An arginine on a loop of the target, the UPF0102 protein CME36_08435 from Hahellaceae, was the most distinctive residue of this site. The rest included its loop neighbours, a lysine and a tyrosine in a helical stretch, and strands bearing a cluster of isoleucines. The binder was a nanobody, numbered here sequentially rather than by an antibody scheme. All structures and binding outcomes were predictions, with no affinity measurements behind them.

Target: MAHNAEIGTSYERMAADHLRRSGLQIIEHNFRSRSGEIDLICIDQTTIVFVEVKMRSSDSFGGPAAAVTGAKQAKIKRCASFYLTMKNLHRCNCRFDVVAILDAGENPRIEWIQNAF

Starting nanobody: QVQLVESGGGLVQPGGSLRLSCAASRSLLTVLLVGWYRQAPGKERESVASHSFGRPPKYADSVKGRFTISRDNAKNTVYLQMNSLKPEDTAVYYCTTQYFSEDSKSWGQGTQVTVSS

Predicted starting complex, target first:
């Protein structure tokens, strides 16, 4: 449990750093609700960006291994809807991104998929 | 917790101008809301100006056209430009912020504005 959380935190930190270097501001880490959870919430100018971080075991970016299942998408969307309501942001533009990380040893490869679902 | 320090208050004649400043100890890039409130003796604190993420600034009817909220993100400073000041504007002015990560507003200690001949 603790070891898996630390591994997940490491990949989320790598994703957050990548997004920051790309100009996004991170406003939430590991947001949870009864409906689901969201790994990172960011802002890109006036757009709220909900990010799912995935670790990949294959060298093929953009393939099926990077996809988020329909069930997981539904949970993320419900959790995002709760977040927007709680912050009174229902009129703001939002999008759902995926950051896929291939753990290839010392130099992990990162693919950022905007508007992934 | 964010620290907010207001400055720029003072004694001014009717028709005069003042610019209030509010230095924030955290970056304003991740702020959900910035605002100015005021409290006159014996009265409840009232909103004067506010600026929420992704929306235009809002003003109390009593100050519309005379007051302007703005910010300088590089200096982490929020401003209130007050023109055409009236004796009714006499109050302690408070800066407030709410960050995306917070459930409630943070407040400064206030700065006195006195409009009198």
């Amino acid at each position: 449990m603790a070891h898996n959380a630390e591994i997940g935190t490491s990949y989320e930190r790598m994703a957050a750093d990548h997004l920051r270097r790309s100009g996004l501001q991170i406003i939430e880490h590991n947001f949870r609700s009864r409906s689901g959870e969201i790994d990172l919430i960011c802002i890109d100018q006036t757009t709220i960006v909900f990010v799912e971080v995935k670790m990949r075991s294959s060298d093929s970016f953009g393939g099926p291994a990077a996809a988020v299942t329909g069930a997981k998408q539904a949970k993320i969307k419900r959790c995002a809807s709760f977040y927007l309501t709680m912050k009174n942001l229902h009129r703001c533009n939002c999008r759902f991104d995926v950051v896929a990380i291939l753990d290839a040893g010392e130099n992990p490869r990162i693919e950022w998929i905007q508007n992934a679902f | 917790q964010v620290q907010l320090v207001e400055s720029g208050g003072g004694l001014v004649q009717p028709g005069g101008s003042l610019r209030l400043s509010c230095a924030a100890s955290r970056s304003l890039l991740t702020v959900l809301l910035v605002g100015w409130y005021r409290q006159a003796p014996g009265k409840e604190r009232e909103s004067v100006a506010s600026h929420s993420f992704g929306r235009p600034p809002k003003y109390a009817d009593s100050v519309k056209g005379r007051f302007t909220i703005s910010r300088d993100n590089a200096k982490n400073t929020v401003y209130l430009q007050m023109n055409s000041l009236k004796p009714e504007d006499t109050a302690v002015y408070y800066c407030t912020t709410q960050y995306f990560s917070e459930d409630s507003k943070s407040w400064g200690q206030g700065t006195q504005v006195t409009v009198s001949s």

At the start, the binder's Phe53 in CDR2 lay against the target's Ile43, Thr46, Ile48 and Cys92. In CDR3, Phe100 rested on target Ile27, Ile43 and Leu89, and both it and Glu102 hydrogen-bonded to the backbone of target Lys87. From CDR1, Leu29 touched target Gln25, Thr30 touched Gln25 and Ile27, and Leu32 met Leu89. The binder's Arg55, in CDR2, sat near the target's Arg91. Each trial was made from, and compared with, the best design so far, called the baseline.

Trial 1 was F100W, and predicted affinity fell. Phenylalanine had fitted against the target's Ile27, Ile43 and Leu89, whereas the tryptophan variant could not be placed reliably. The larger ring may have been too bulky for that patch, though there were no dependable new contacts to confirm it.

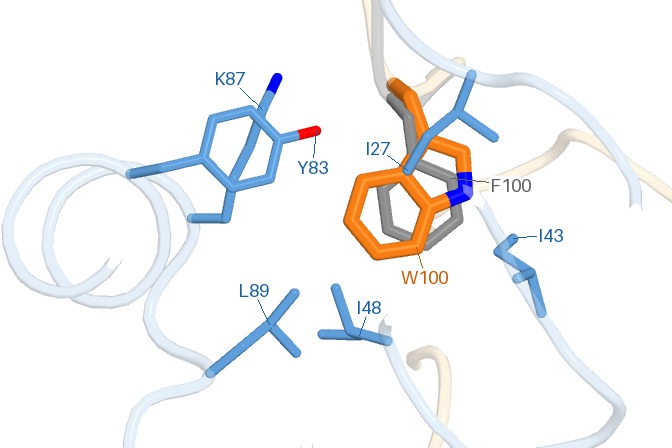
F100W near target Ile27, Ile43 and Leu89, with the old side chain in gray, the new one in orange and target residues in blue. Here and below, any dashes link polar atoms that lie close in one sampled model; a bond that most other predictions lack is treated as absent in the text.

Trial 2 combined T30S with F53R and ranked far lower. Serine removed a methyl group from a residue touching target Gln25 and Ile27, while arginine put a charge where a ring had covered Ile43 and Ile48. No trustworthy binding mode emerged. The arginine seemed the likelier cause, but the pair did not separate the two effects.

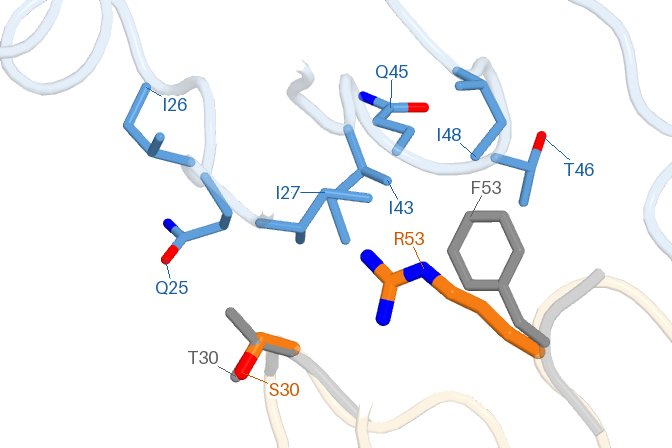
F53R and T30S laid onto the earlier design's pose, with target Gln25, Ile27, Ile43 and Ile48.

In trial 3, F53D alone was predicted to destabilize the complex severely. The model no longer settled on a convincing position for the nanobody. Aspartate is short and costly to strip of water, so it was probably a poor replacement for a ring lying on the target's Ile43, Ile48 and Cys92.

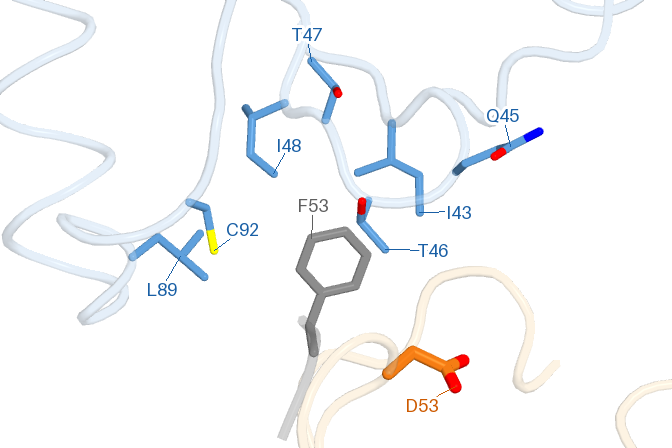
F53D overlaid on the earlier design's pose, beside target Ile43, Thr46, Ile48 and Cys92.

Trial 4, Y99A in CDR3, ranked lower. The binder's Tyr99 had no steady contact with the target, yet its replacement left the docking uncertain, so contacts did not explain the result. One possibility is that the tyrosine supported the loop presenting Phe100.

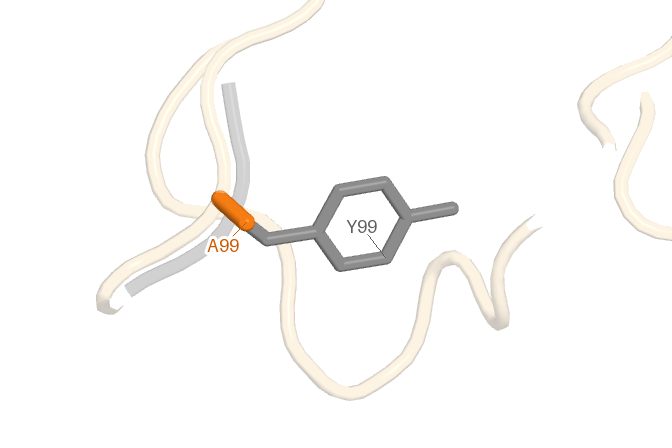
Y99A, with no target residue close enough to be drawn.

With F100R in trial 5, predicted affinity fell steeply. A flexible, charged side chain replaced the ring on the target's Ile27, Ile43 and Leu89, and no reliable complex resulted. Those aliphatic residues offer a charge little compensation, and the target's nearby Lys87 may have added repulsion.

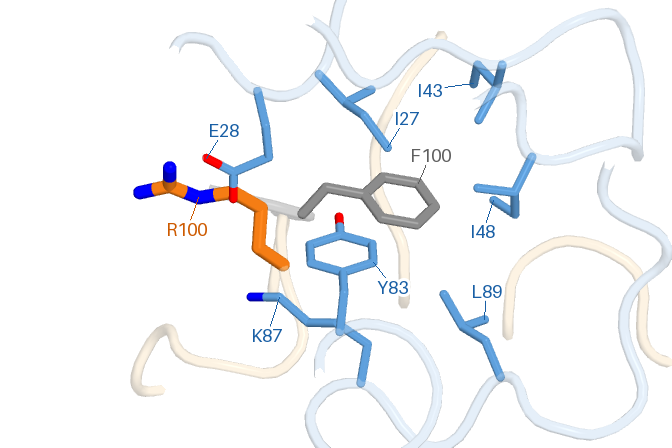
F100R placed on the earlier design's pose, among target Ile27, Ile43, Lys87 and Leu89.

Trial 6 tried F100L, which was far inferior by the score. Leucine kept the position hydrophobic, but this variant also lacked a well-defined placement. Taken with tryptophan and arginine, that suggested the patch around target Ile27 and Leu89 needed the size and flat shape of phenylalanine as well as its nonpolar character.

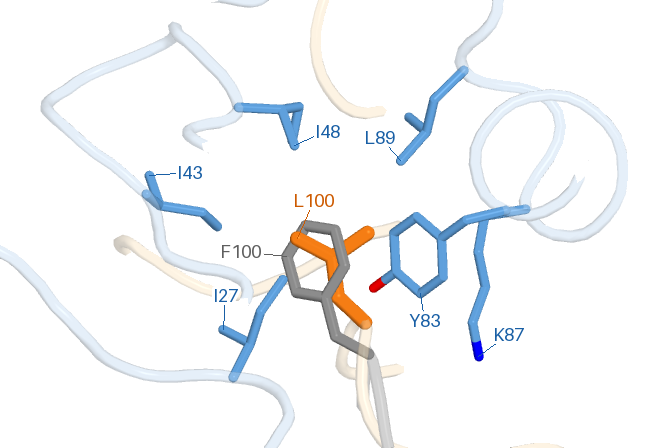
F100L with target Ile27, Ile43, Ile48 and Leu89.

Trial 7 made the substitution R55E, and predicted affinity rose sharply. The binder's arginine had held a positive charge close to the target's Arg91. Glutamate removed that pairing and accepted a hydrogen bond from the backbone of target His90, so relief of repulsion and the new bond probably both contributed. Elsewhere, binder Leu32 gained contact with target Lys87 and binder Phe53 with target Gln45, while binder Leu29 came off target Gln25. This variant became the baseline.

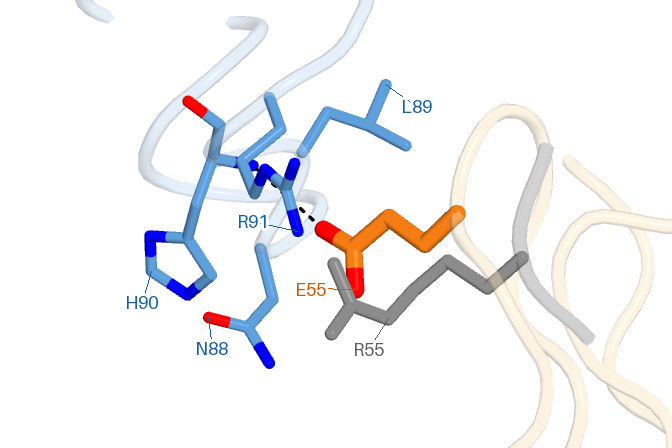
R55E beside target Asn88, Leu89, His90 and Arg91.

E55Y, in trial 8, was expected to hurt binding. Tyrosine exchanged the bond to the target's His90 backbone for one to the Asn88 backbone, and it leaned on Arg91. Binder Leu29 returned to target Gln25, but Leu32 left target Lys87. The new contacts apparently did not make up for losing a carboxylate at this loop.

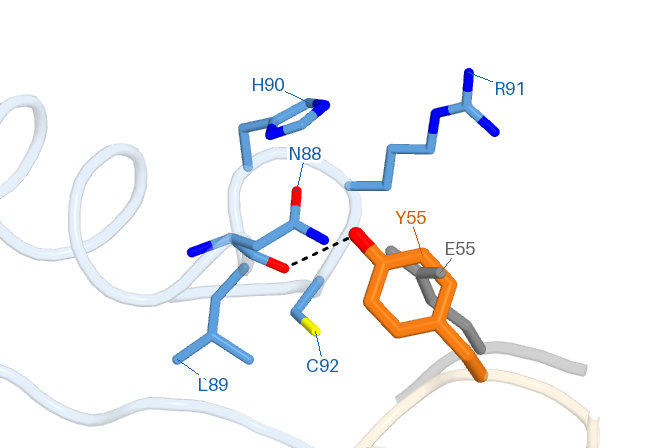
E55Y with target Asn88, His90 and Arg91.

In trial 9, F53Y ranked far lower. The baseline's phenylalanine was surrounded by the target's Ile43, Gln45, Thr46, Ile48, Leu89 and Cys92, and adding just a hydroxyl left the binding mode unresolved. That pocket plausibly had neither room nor a hydrogen-bond partner for a polar tip, in keeping with the poor showing of charged residues there.

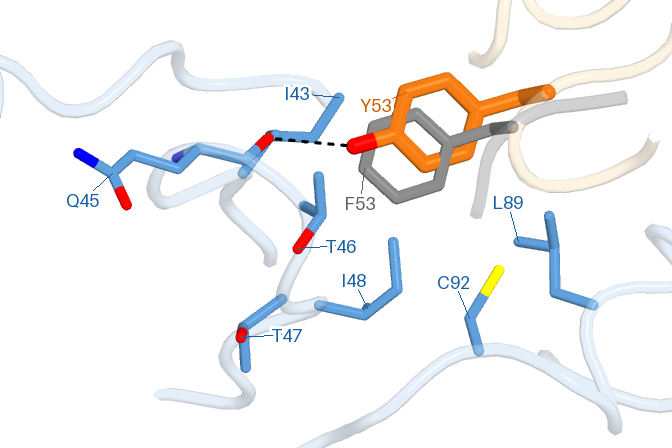
F53Y among target Ile43, Thr46, Ile48 and Cys92.

Trial 10 was E55D, and predicted affinity dropped. Aspartate formed a salt bridge with the target's Arg91 in place of the bond to the His90 backbone, and binder Leu29 regained target Gln25. Since the charge was unchanged, reach seemed to matter: glutamate's extra methylene may have been what brought its carboxylate to the backbone.

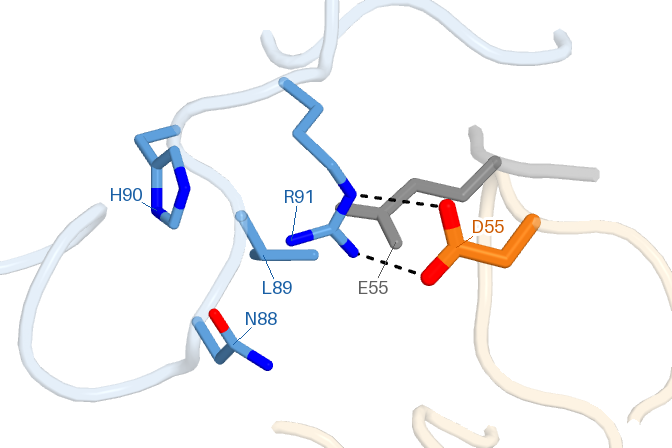
E55D next to target His90 and Arg91.

Trial 11, E55W, was predicted to destabilize the complex greatly. Tryptophan spread over the target's Asn88, His90 and Arg91 and bonded to the backbone of Asn88 instead of His90. Although binder Leu29 picked up target Gln25, the binder's Leu32, Phe53 and Phe100 lost target Leu89, Gln45 and Ile48, respectively. Accommodating the bulky ring appeared to cost packing across the rest of the interface.

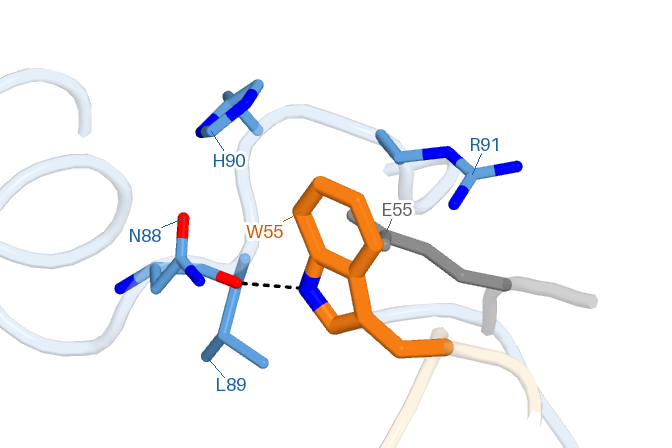
E55W alongside target Asn88, Leu89, His90 and Arg91.

Trial 12 paired T30I with F100M and came out far inferior by the score. Threonine had touched target Gln25 and Ile27, and phenylalanine had covered Ile27, Ile43, Ile48 and Leu89, but the double variant had no dependable placement. Losing the ring would fit the earlier results at position 100, although the share due to T30I remained unknown.

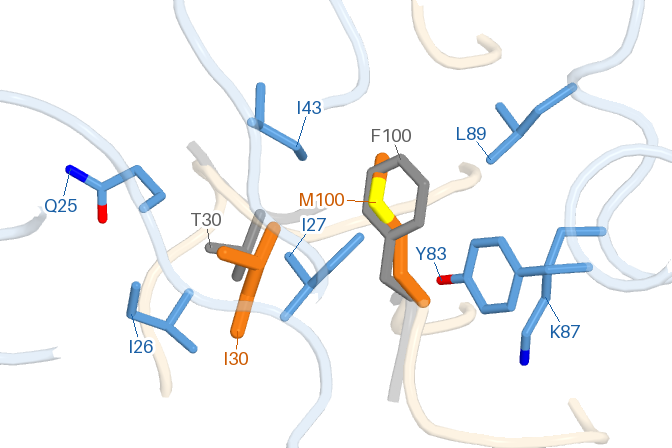
F100M and T30I with target Gln25, Ile27, Ile43 and Leu89.

Trial 13 introduced K58E in CDR2, which was predicted to stabilize the complex. Lysine had made no lasting contact with the target, whereas glutamate formed a salt bridge with its Arg91. That attraction presumably outweighed the loss of contact between binder Phe53 and target Gln45. Unlike Asp55, Glu58 engaged the arginine without sacrificing Glu55. The baseline now carried R55E and K58E.

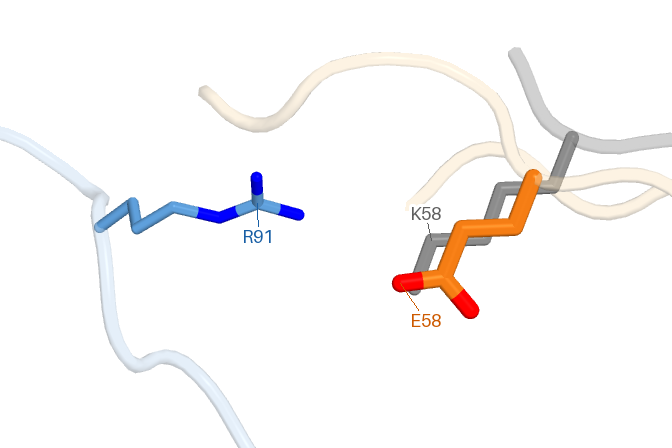
K58E and target Arg91.

S101T, in trial 14, left predicted affinity about the same. This CDR3 serine had no persistent target contact, and threonine only grazed target Ile27. The binder's Thr30 gained contact with target Ile43, and its Glu55 with target His90, but these additions brought no clear benefit and the substitution was not kept.

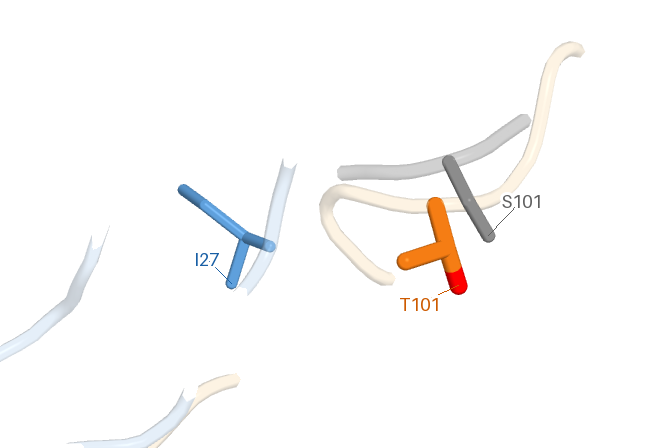
S101T near target Ile27.

Trial 15 combined V34M in CDR1 with D103S in CDR3 and ranked higher. Neither position touched the target steadily, before or after. The visible difference was at binder Glu55, which now lay against target Cys92 and hydrogen-bonded to its backbone. An indirect adjustment of the binder's loops was plausible, but neither substitution could be credited alone. Both joined the baseline.

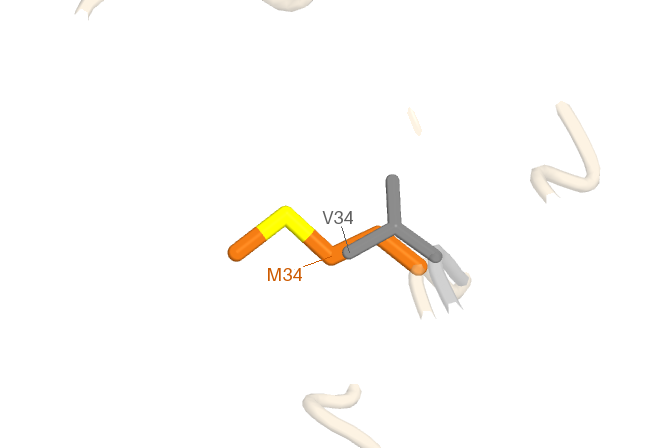
V34M, with no target residue near enough to appear.

In trial 16, L29Y and L32G together were expected to hurt binding badly. The binder's Leu29 had only brushed target Gln25 and Ile43, while Leu32 had rested on target Lys87 and Leu89. The variant gave no credible docked arrangement. Glycine removed a packing side chain and may have loosened CDR1, though the larger residue at position 29 could also have interfered.

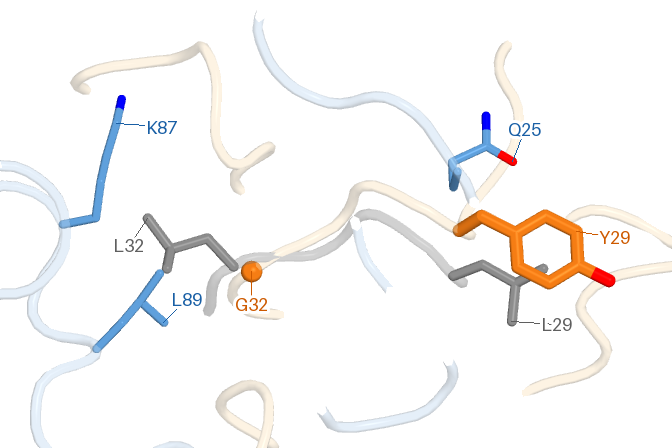
L29Y and L32G with target Gln25, Lys87 and Leu89.

Trial 17 was L32Q, and predicted affinity fell a long way. Glutamine bonded to the backbone of target Lys87 but gave up leucine's packing against Lys87 and Leu89. Binder Glu55 also lost its contact with target Leu89 and its bonds to the His90 and Arg91 backbone. Leucine therefore seemed to matter both for its own contacts and for keeping Glu55 seated.

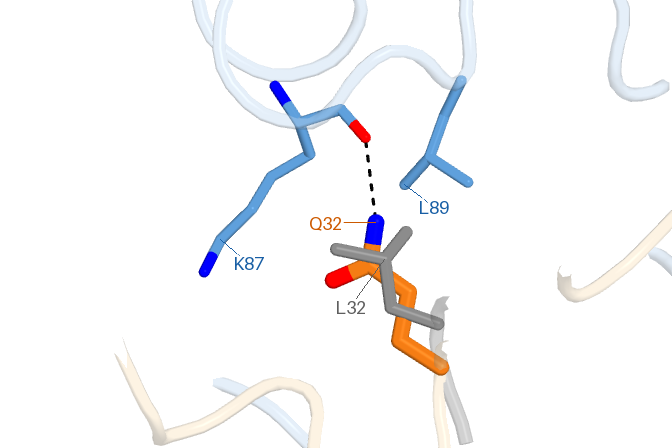
L32Q beside target Lys87 and Leu89.

Trial 18, E55F, ranked far lower. In the baseline, glutamate nestled against the target's Leu89, Arg91 and Cys92 and hydrogen-bonded to the backbone of His90, Arg91 and Cys92. A phenyl ring cannot form such bonds, and it retained only contact with Arg91. The salt bridge from binder Glu58 disappeared too, suggesting that it depended on the fit at position 55.

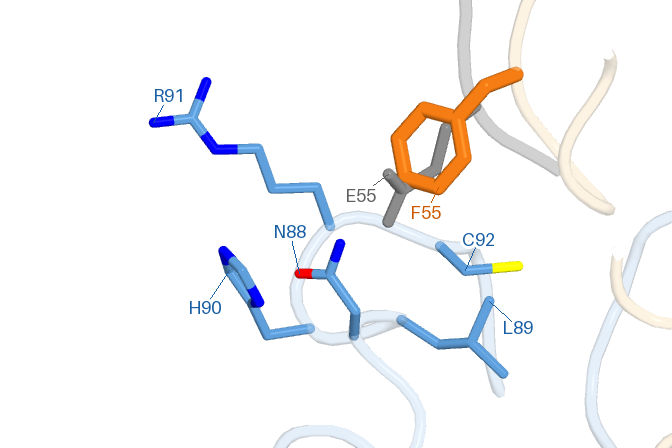
E55F with target Leu89, His90, Arg91 and Cys92.

Trial 19 restored the starting residue with E55R, which was predicted to destabilize the complex strongly. The backbone bonds were lost, a positive charge again sat near target Arg91, and binder Glu58 lost its salt bridge. Binder Phe53 also traded target Cys92 for Leu89. This mirrored trial 7 and supported the inference that the loop favored an acidic hydrogen-bond acceptor.

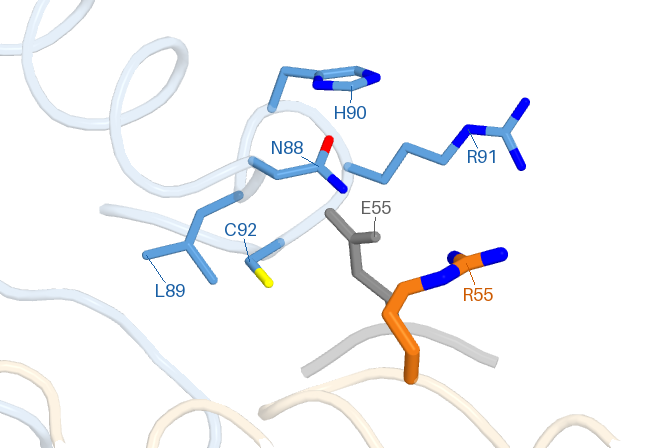
E55R near target His90, Arg91 and Cys92.

The best design overall was the one from trial 15, carrying V34M, R55E, K58E and D103S. It ranked far higher than the starting nanobody, and its interface was predicted with confidence.

Final nanobody: QVQLVESGGGLVQPGGSLRLSCAASRSLLTVLLMGWYRQAPGKERESVASHSFGEPPEYADSVKGRFTISRDNAKNTVYLQMNSLKPEDTAVYYCTTQYFSESSKSWGQGTQVTVSS

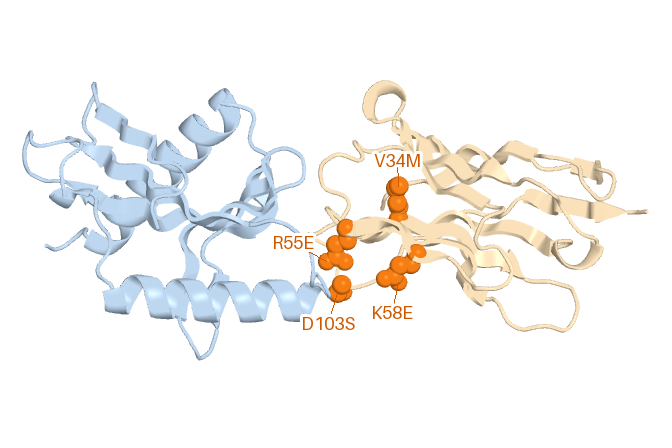
The whole final complex, with the target in pale blue, the binder in pale orange and side chains that differ from the start as orange spheres.

The predictions favored a binder with closely fitted hydrophobic side chains: Phe53 on the target's Ile43, Thr46, Thr47, Ile48 and Cys92, Phe100 on its Ile27, Ile43, Ile48 and Leu89, and Leu32 on its Lys87 and Leu89. Beside these, they favored two glutamates with different jobs, Glu55 reaching the target's backbone from His90 to Cys92 and Glu58 pairing with the Arg91 side chain, which binder Pro56 also touched. Binder Thr30 stayed on target Gln25 and Ile27 but was never varied alone, and Met34 and Ser103 were supported only as a pair.

The changes to avoid, by these predictions, were a positive charge near target Arg91, an aromatic ring or a shorter acid at binder position 55, a polar replacement for Leu32, and trimming Tyr99 to alanine. Both phenylalanines were best left in place, since even their close chemical relatives ranked lower.